# Mutating a minibinder against a DUF3291 protein

The target is a DUF3291 domain-containing protein from an Acidimicrobiia bacterium.

Target sequence: MHLAQLNVGRLVDDPESDTVAEFMRALGPINGLGEVSPGFVWMLKDEDGEGATGQRFPGYEHDERYIANLTVWTSIDALHHFVTRSGHAMYLRRRREWFEKADQPTTVLWWIAEGHIPDLNEAADRLNALRRDGPTAAAFDLRTTFPEPAGSSVR

Starting binder: MIDLEKATFDQLRDIILEMMEDDIFDKELGGQLYFMLKLGDPNDKEIRKLVIEVIREYRAEKAAQ

Backbone model:
């Protein structure tokens, strides 16, 4: 199985503002580092992001400040390797400069079948499950992780 | 006792967990730091530096209240 990861956050200002410009400029380079990181599988990109066809996170369709990042990794170790890179860590530490304080979990992890491509509706359901029930094998966080479900191929 | 430079990753994780109980501390940041420490190489000076800086910033913020 592969590991899906959703992260959401609400910017403190409009995406085009000077207040969040440094973070917004970093998105491309950080995503690029992710794409070449060992164990990267896929990330959500709005390839038809002409603005008219982009899908927004469920419940925030009219909120340009609400940012969602959806990625897929081969393992928990692959995700760990990426998040420990110094460039990512710098933006993580400065998160409160660009994002509002959240009252509920904003990061959720879950296992998916290999070859499955998650969407934001699936991700929203997993985030809601984490918020409702706390970490479980169906939806967990970085503090309390669950191993890949049994059923790996034996050769 | 505040010798964070000599703390083990286990001790640093415990400190992070305590900080996450406080509403002024960003729980998402805490979760990611915990994750880095849990699976990280204990000799990784960059993870240690980041975590110690965050702990010191938090303690300074608490002291200002």
């Amino acid at each position: 199985m592969h590991l899906a990861q959703l992260n959401v956050g609400r910017l403190v200002d409009d995406p085009e503002s000077d207040t969040v410009a440094e973070f917004m400029r970093a998105l491309g380079p950080i995503n690029g580092l992710g794409e070449v990181s060992p164990g990267f599988v896929w990330m959500l990109k709005d390839e038809d992001g002409e603005g008219a066809t982009g899908q927004r996170f469920p419940g925030y369709e009219h909120d340009e400040r609400y940012i969602a990042n959806l990625t897929v990794w081969t393992s928990i170790d692959a995700l760990h390797h990426f998040v420990t890179r110094s460039g990512h860590a710098m933006y993580l530490r400065r998160r409160r400069e660009w994002f509002e304080k959240a009252d509920q979990p904003t990061t959720v992890l879950w296992w998916i079948a290999e070859g499955h491509i998650p969407d934001l509706n699936e991700a929203a359901d997993r985030l809601n499950a984490l918020r409702r029930d706390g970490p479980t094998a169906a939806a967990f966080d970085l503090r309390t992780t669950f191993p890949e479900p049994a059923g790996s191929s034996v050769r | 006792m505040i010798d964070l430079e000599k703390a083990t990753f286990d001790q640093l994780r415990d400190i992070i967990l305590e900080m996450m109980e406080d509403d002024i501390f960003d729980k998402e940041l805490g979760g990611q730091l915990y994750f880095m420490l849990k699976l990280g190489d204990p000799n990784d000076k960059e993870i240690r530096k980041l975590v110690i800086e965050v702990i010191r910033e938090y303690r300074a913020e608490k002291a200002a209240q």

All structures and binding outcomes below were predicted from a modelled interface, not measured.

## Helix 2 and the loop before it

Step 1 combined D23M, in the loop, with K38M, in helix 2. D23 had only grazed target K101, and K38 had brushed target R143 and T145. The predicted effect was strongly negative, and the starting binder remained the working design. The variant could not be placed reliably on the target, a loss that such faint contacts do not explain.

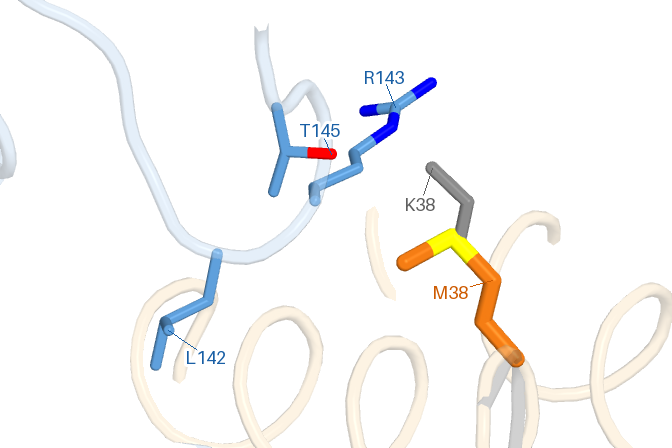
K38M near target L142, R143 and T145, with the old side chain gray, the new one orange and target residues blue. In every panel, a dashed line is a polar contact in that particular model; the discussion ignores those that don't recur across predictions.

Step 2 made Q32Y and L39Y in helix 2, where Q32 had rested on target L92 and L142, and L39 on target H80. The pair was predicted to bind more tightly and became the working design. Y32 additionally reached target V83, while Y39 added packing on target I76 and a hydrogen bond to T145. The larger rings probably covered more nonpolar surface, though neither was tested alone.

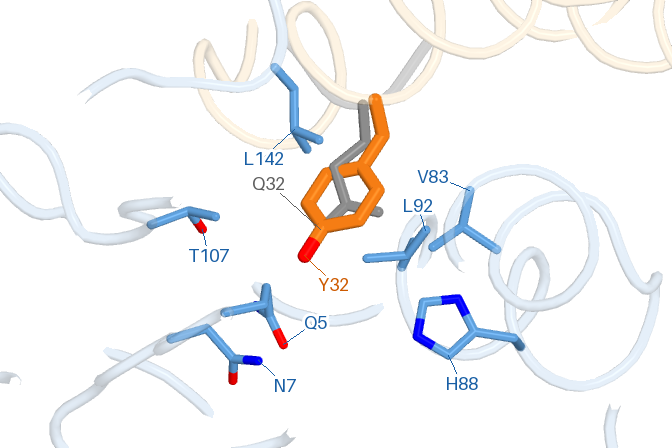
Q32Y among target V83, H88, L92 and L142.

Step 3 introduced E28H and K38D. E28 had leaned on target R95 and hydrogen-bonded to T106 and T107, while K38 now hydrogen-bonded to target T145. The variant came out far behind in the prediction and was dropped. H28 bonded to target R95 and T106 but missed T107, and D38 found no lasting partner. Histidine may be a poor substitute for a carboxylate that accepts several hydrogen bonds, but the lost lysine could also have mattered.

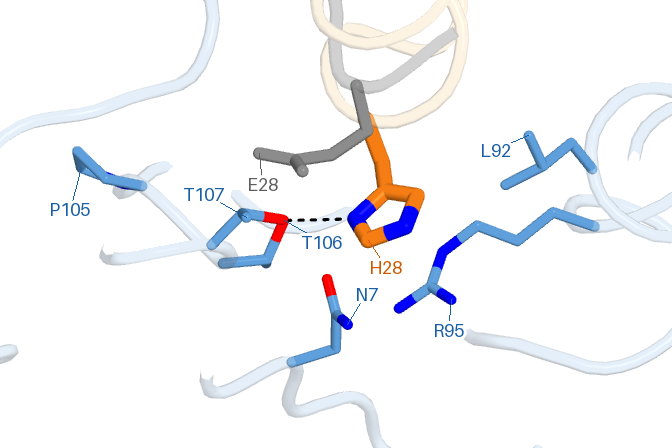
E28H beside target R95, T106 and T107.

## The nonpolar face of helix 2 and its surroundings

Step 4 paired Y32L with F35Y. Y32 had covered target V83, L92 and L142, and F35 had nestled among target I76, L79, H80, V83 and L142. These mutations were predicted to be very harmful and were discarded. No dependable binding pose emerged. Leucine offered less surface than tyrosine, and the hydroxyl added at 35 may have suited its largely nonpolar pocket poorly.

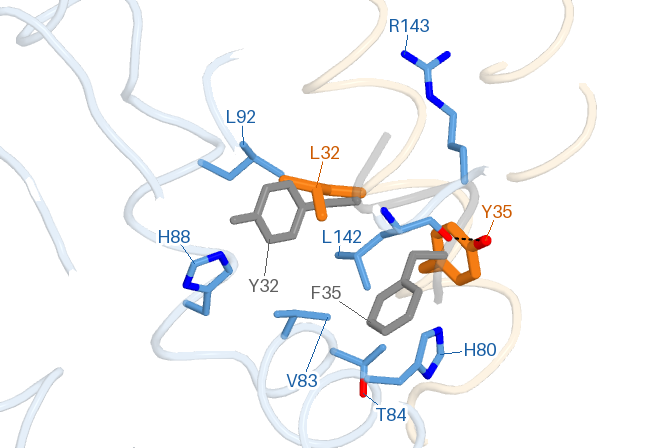
F35Y and Y32L against target H80, V83, L92 and L142.

Step 5 brought together L29F, F35M, G40I and E53I. L29 had touched target R93, F35 had filled its pocket, the backbone of loop residue G40 had bonded to target H80, and E53 in helix 3 had formed a salt bridge with R93. Predicted binding was much weaker, so nothing was kept. With the complex uncertain, the lost ring, the lost charge and a branched residue in a glycine loop were all plausible causes.

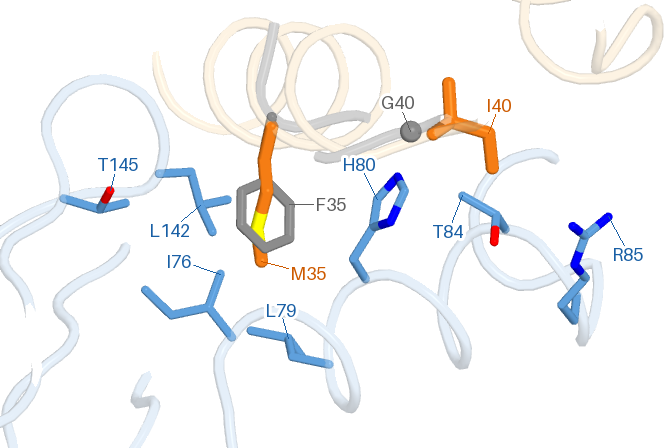
F35M and G40I near target I76, L79, H80 and T84.

Step 6 tried L29V, G31E, F35K and I47V. Besides L29 on target R93 and F35 in its pocket, this altered G31, which had skimmed target L142 and R143, and I47, which had lain on target T84 from helix 3. The set fell far behind in the prediction and was rejected. Its placement was unresolved, but burying a charged lysine among nonpolar side chains would likely be costly.

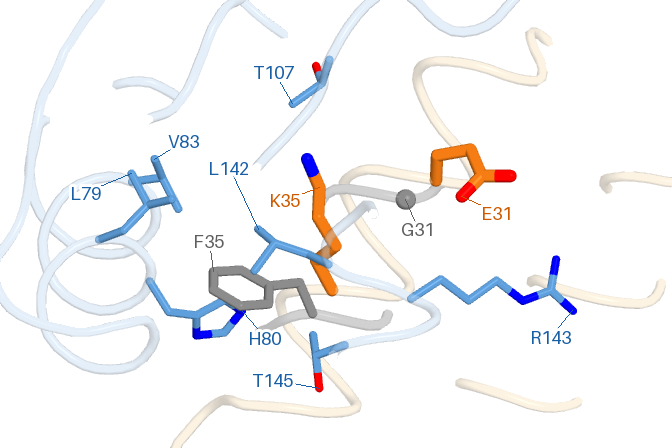
F35K and G31E near target L79, V83, L142 and R143.

## The edges of the contact patch

Step 7 made D23M, Y34K and Y39K. D23 had barely reached target K101, Y34 had lain against target R143, and Y39 had packed on target I76 and H80 while bonding to T145. The variant was predicted to bind more weakly and was set aside. M23 made a backbone hydrogen bond with target K101, and K34 bonded to the backbone of target R143. However, K39 held no steady contact and binder G40 lost its bond to H80, suggesting that this end of helix 2 had loosened.

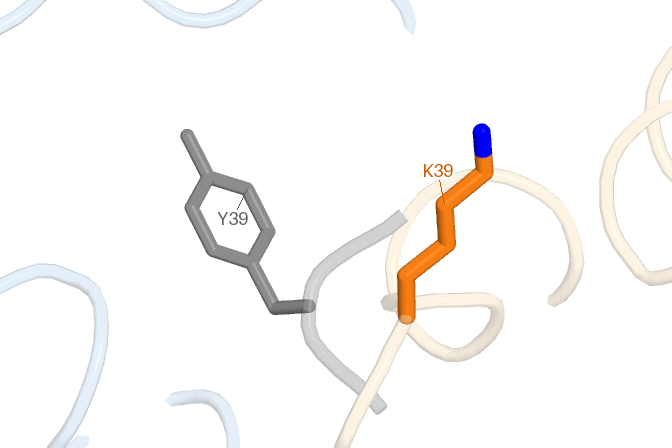
Y39K, with the old binder laid onto the new pose and no target residue near enough to draw.

Step 8 combined L29T in helix 2 with L50M in helix 3, both replacing leucines that had touched target R93. The pair was predicted to be harmless but no real help, so the working design stayed unchanged. T29 packed on target L92 and bonded to its backbone, and M50 settled on target A89. Binder Y32 gained hydrogen bonds to target Q5 and N7, while E28 lost part of its hold on target T106. Gains and losses may have cancelled.

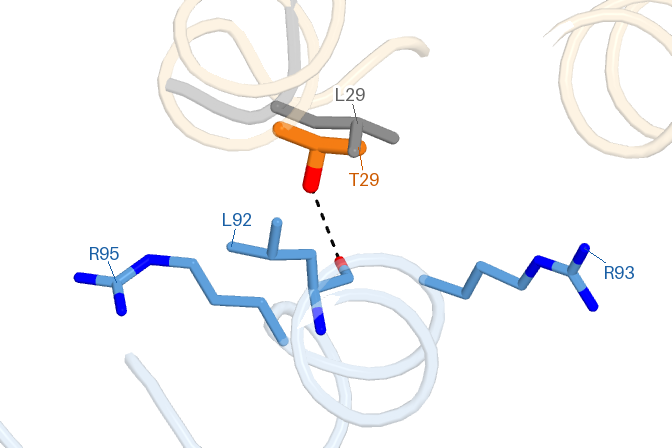
L29T beside target L92, R93 and R95.

## Facing the target's T106–T107 strand and V83

Step 9 introduced E28Y, G31L, Y32I and G40T. E28 had bonded to target T106 and T107, G31 had skimmed target L142 and R143, Y32 had spanned target V83, L92 and L142, and G40 had bonded to target H80. The predicted effect was sharply negative, and the set was abandoned. No convincing complex formed in the model, and with so many contacts disturbed, no single mutation could be blamed.

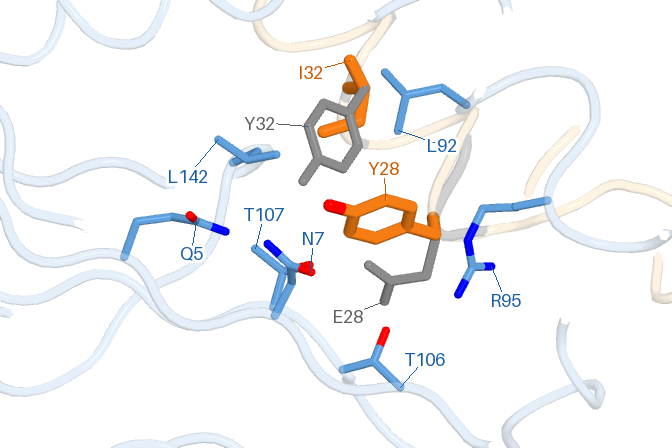
E28Y and Y32I near target L92, T106, T107 and L142, with the variant laid onto the earlier design's pose.

Step 10 paired E28Y with D23P, replacing the glutamate bonded to target T106 and T107 and the aspartate that grazed target K101. This variant was predicted to bind far more weakly and was not retained. Its pose was again uncertain. A bulky ring probably could not reproduce the carboxylate's hydrogen bonds, although proline may also have distorted the loop.

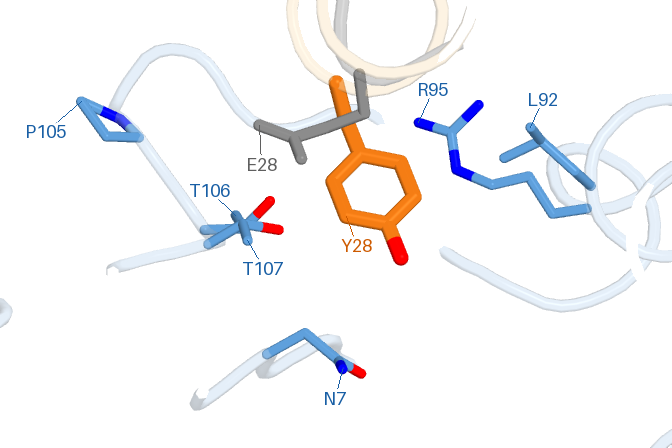
E28Y near target R95, P105, T106 and T107.

Step 11 made D23Y, Y32H and Y39S. D23 had lain just within reach of target K101, Y32 on target V83, L92 and L142, and Y39 against target I76, H80 and T145. The trio came out behind in the prediction and was dropped. Y23 still only brushed K101, H32 no longer reached V83, and S39 scarcely met H80, which also lost its bond to binder G40. Shrinking both tyrosines apparently gave up useful packing.

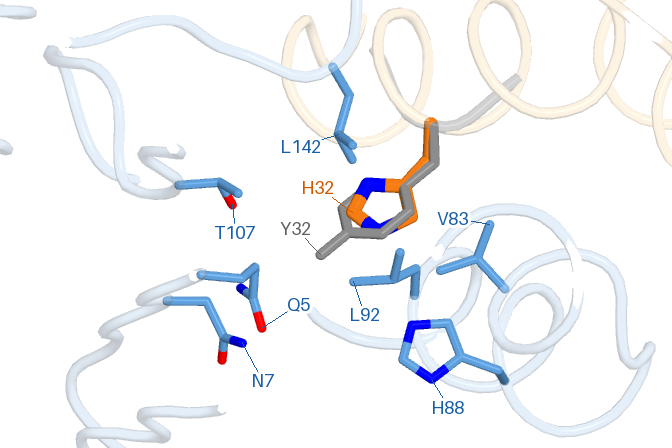
Y32H among target V83, H88, L92 and L142.

Step 12 tried E28G, F35T, M36Y and E57R. E28 had bonded to the target strand, and F35 had occupied its pocket. M36 had packed on target V83 and T84 with its backbone bonded to H80, and E57 in helix 3 had paired with target R93. The set was predicted to be severely harmful and was discarded. The model found no trustworthy pose. Possible causes included an underfilled pocket, lost strand bonds and repulsion between arginines.

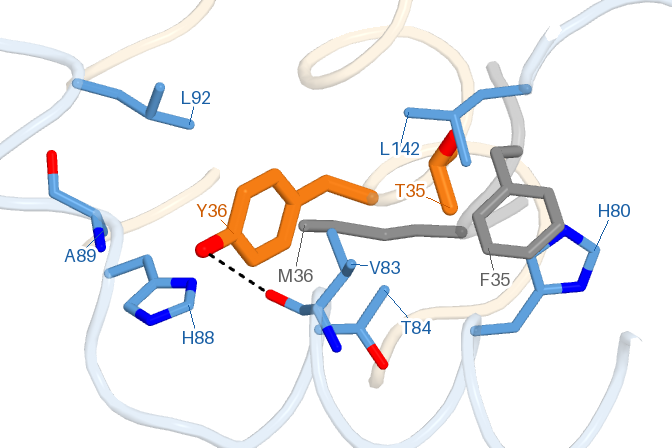
M36Y and F35T near target H80, V83, T84 and L142.

## Around target R143 and the neighbouring pocket

Step 13 combined M20Q, I24D, G31N and E53D. M20 in helix 1 had rested on target R143, and loop residue I24 had no steady partner. G31 had skimmed target L142 and R143, and E53 had formed a salt bridge with target R93. The predicted effect was positive, and all four mutations entered the working design. Q20 hydrogen-bonded to R143 and N31 packed against it, while D24 stayed free and D53 barely reached R93. Better engagement of R143 was a plausible but unisolated cause.

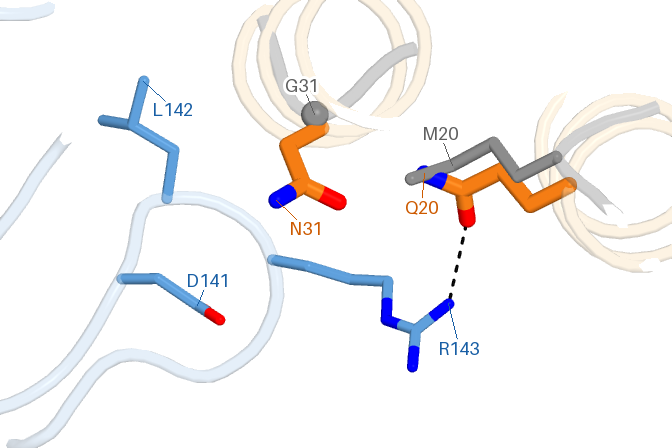
G31N and M20Q near target D141, L142 and R143.

Step 14 paired F35I with I47A. F35 had filled its pocket, now also touching target T145, and I47 had rested on target T84. Predicted binding weakened greatly, and both mutations were rejected. The binder shifted: I35 touched only target L142 and R143, A47 lost contact, and the bonds from binder E28 to target T107 and binder M36 to target H80 disappeared. Nonpolar character alone was apparently insufficient without the bulk of the original side chains.

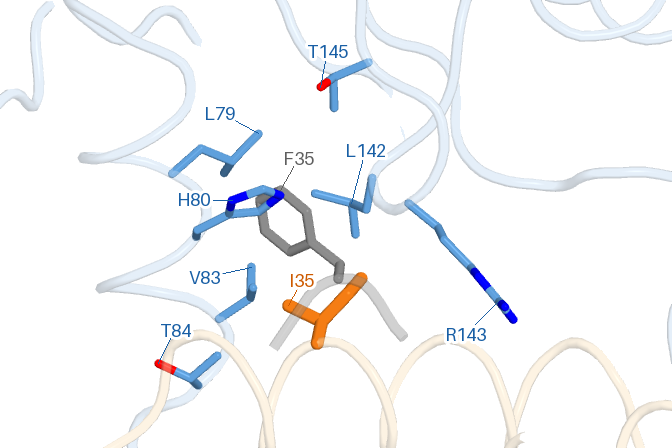
F35I near target L79, H80, V83, L142 and R143.

Step 15 made Q20P, Y32V and L50A. Q20 had bonded to target R143, Y32 had covered target V83, L92 and L142, and L50 had touched target A89 and R93. The prediction put this variant far behind, leaving the working design as it was. P20 and A50 made no lasting contacts, and V32 reached only target H88 and L92. The shorter side chains probably left gaps, and proline may have strained helix 1.

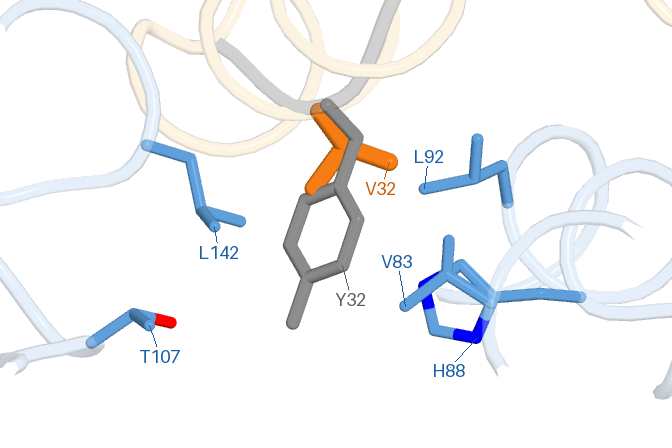
Y32V among target V83, H88, L92 and L142.

## Along helix 2 and its flanks

Step 16 introduced E28H, F35Y and Y39T. E28 had bonded to target T107, F35 had sat in its pocket, and Y39 had lain against target I76, H80 and T145. The combination was predicted to be very harmful and was not kept. Its binding position could not be established. E28H and F35Y had each appeared in earlier large predicted losses, and threonine likely lacked the reach of Y39.

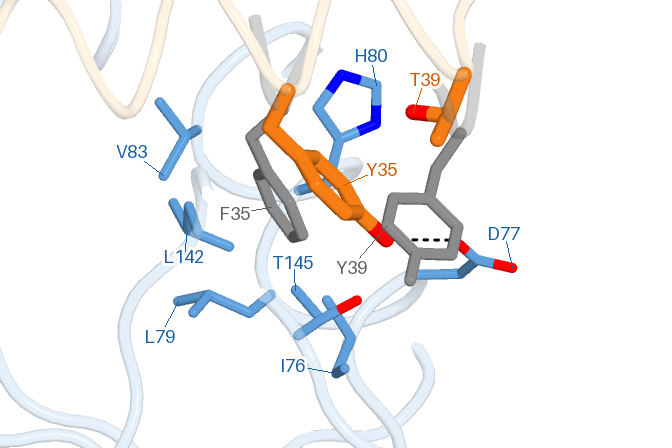
F35Y and Y39T near target I76, H80, V83 and T145.

Step 17 combined D23E, L29Y and E46M. D23 now made a backbone hydrogen bond with target K101, L29 touched target L92, and E46 in helix 3 had no steady partner. The variant was predicted to bind more tightly and became the working design. E23 kept the backbone bond, Y29 spread across target L92, R93 and R95, and M46 packed on target T84. Binder D24 also gained a bond to K101, though M36 lost target V83. Wider packing may explain the gain, but the mutations were not separated.

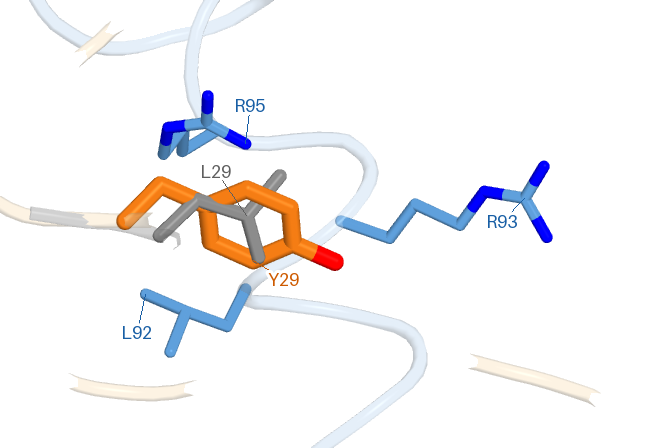
L29Y against target L92, R93 and R95.

## The resulting interface

The best design carried the mutations from steps 2, 13 and 17. It had a confidently modelled interface and was predicted to bind far more tightly than the starting binder.

Final binder: MIDLEKATFDQLRDIILEMQEDEDFDKEYGNYLYFMLKYGDPNDKMIRKLVIDVIREYRAEKAAQ

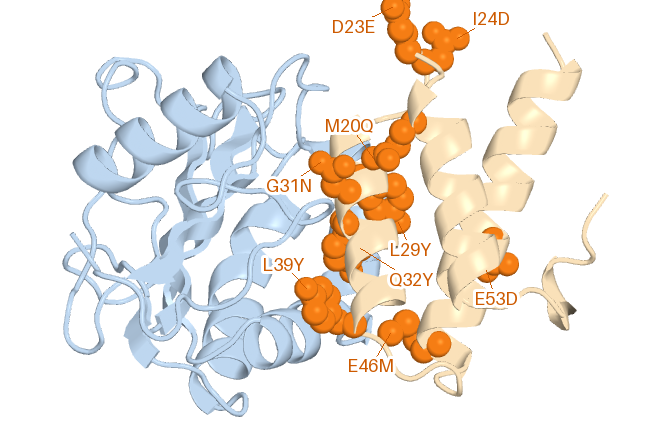
The final complex, with the target pale blue, the binder pale orange and side chains that differ from the start as orange spheres.

## What this target wants

Because mutations always came in groups, preferences at single positions are inferences. The predictions favor a binder whose helix 2 presents aromatic rings: phenylalanine at 35 in the pocket of target I76, L79, H80, V83 and L142, tyrosine at 32 over target V83 and L92, and tyrosine at 39 against target I76, H80 and T145. At 29, tyrosine accompanied a predicted gain, although threonine was tolerated.

Around this core, they favor glutamate at 28 for target T106 and T107, lysine at 38 for target T145, and glycine at 40, whose backbone bonds to target H80. The amides Q20 and N31 appear to suit target R143. Acidic residues at 26, 53 and 57 complement target R95, R96 and R93, while nonpolar M36, M46 and I47 cover target T84.

The predictions argue against smaller side chains at 32 and 39 and against replacing E28, F35, K38 or G40. Every variant that changed F35, even by one hydroxyl, came out far behind in the prediction.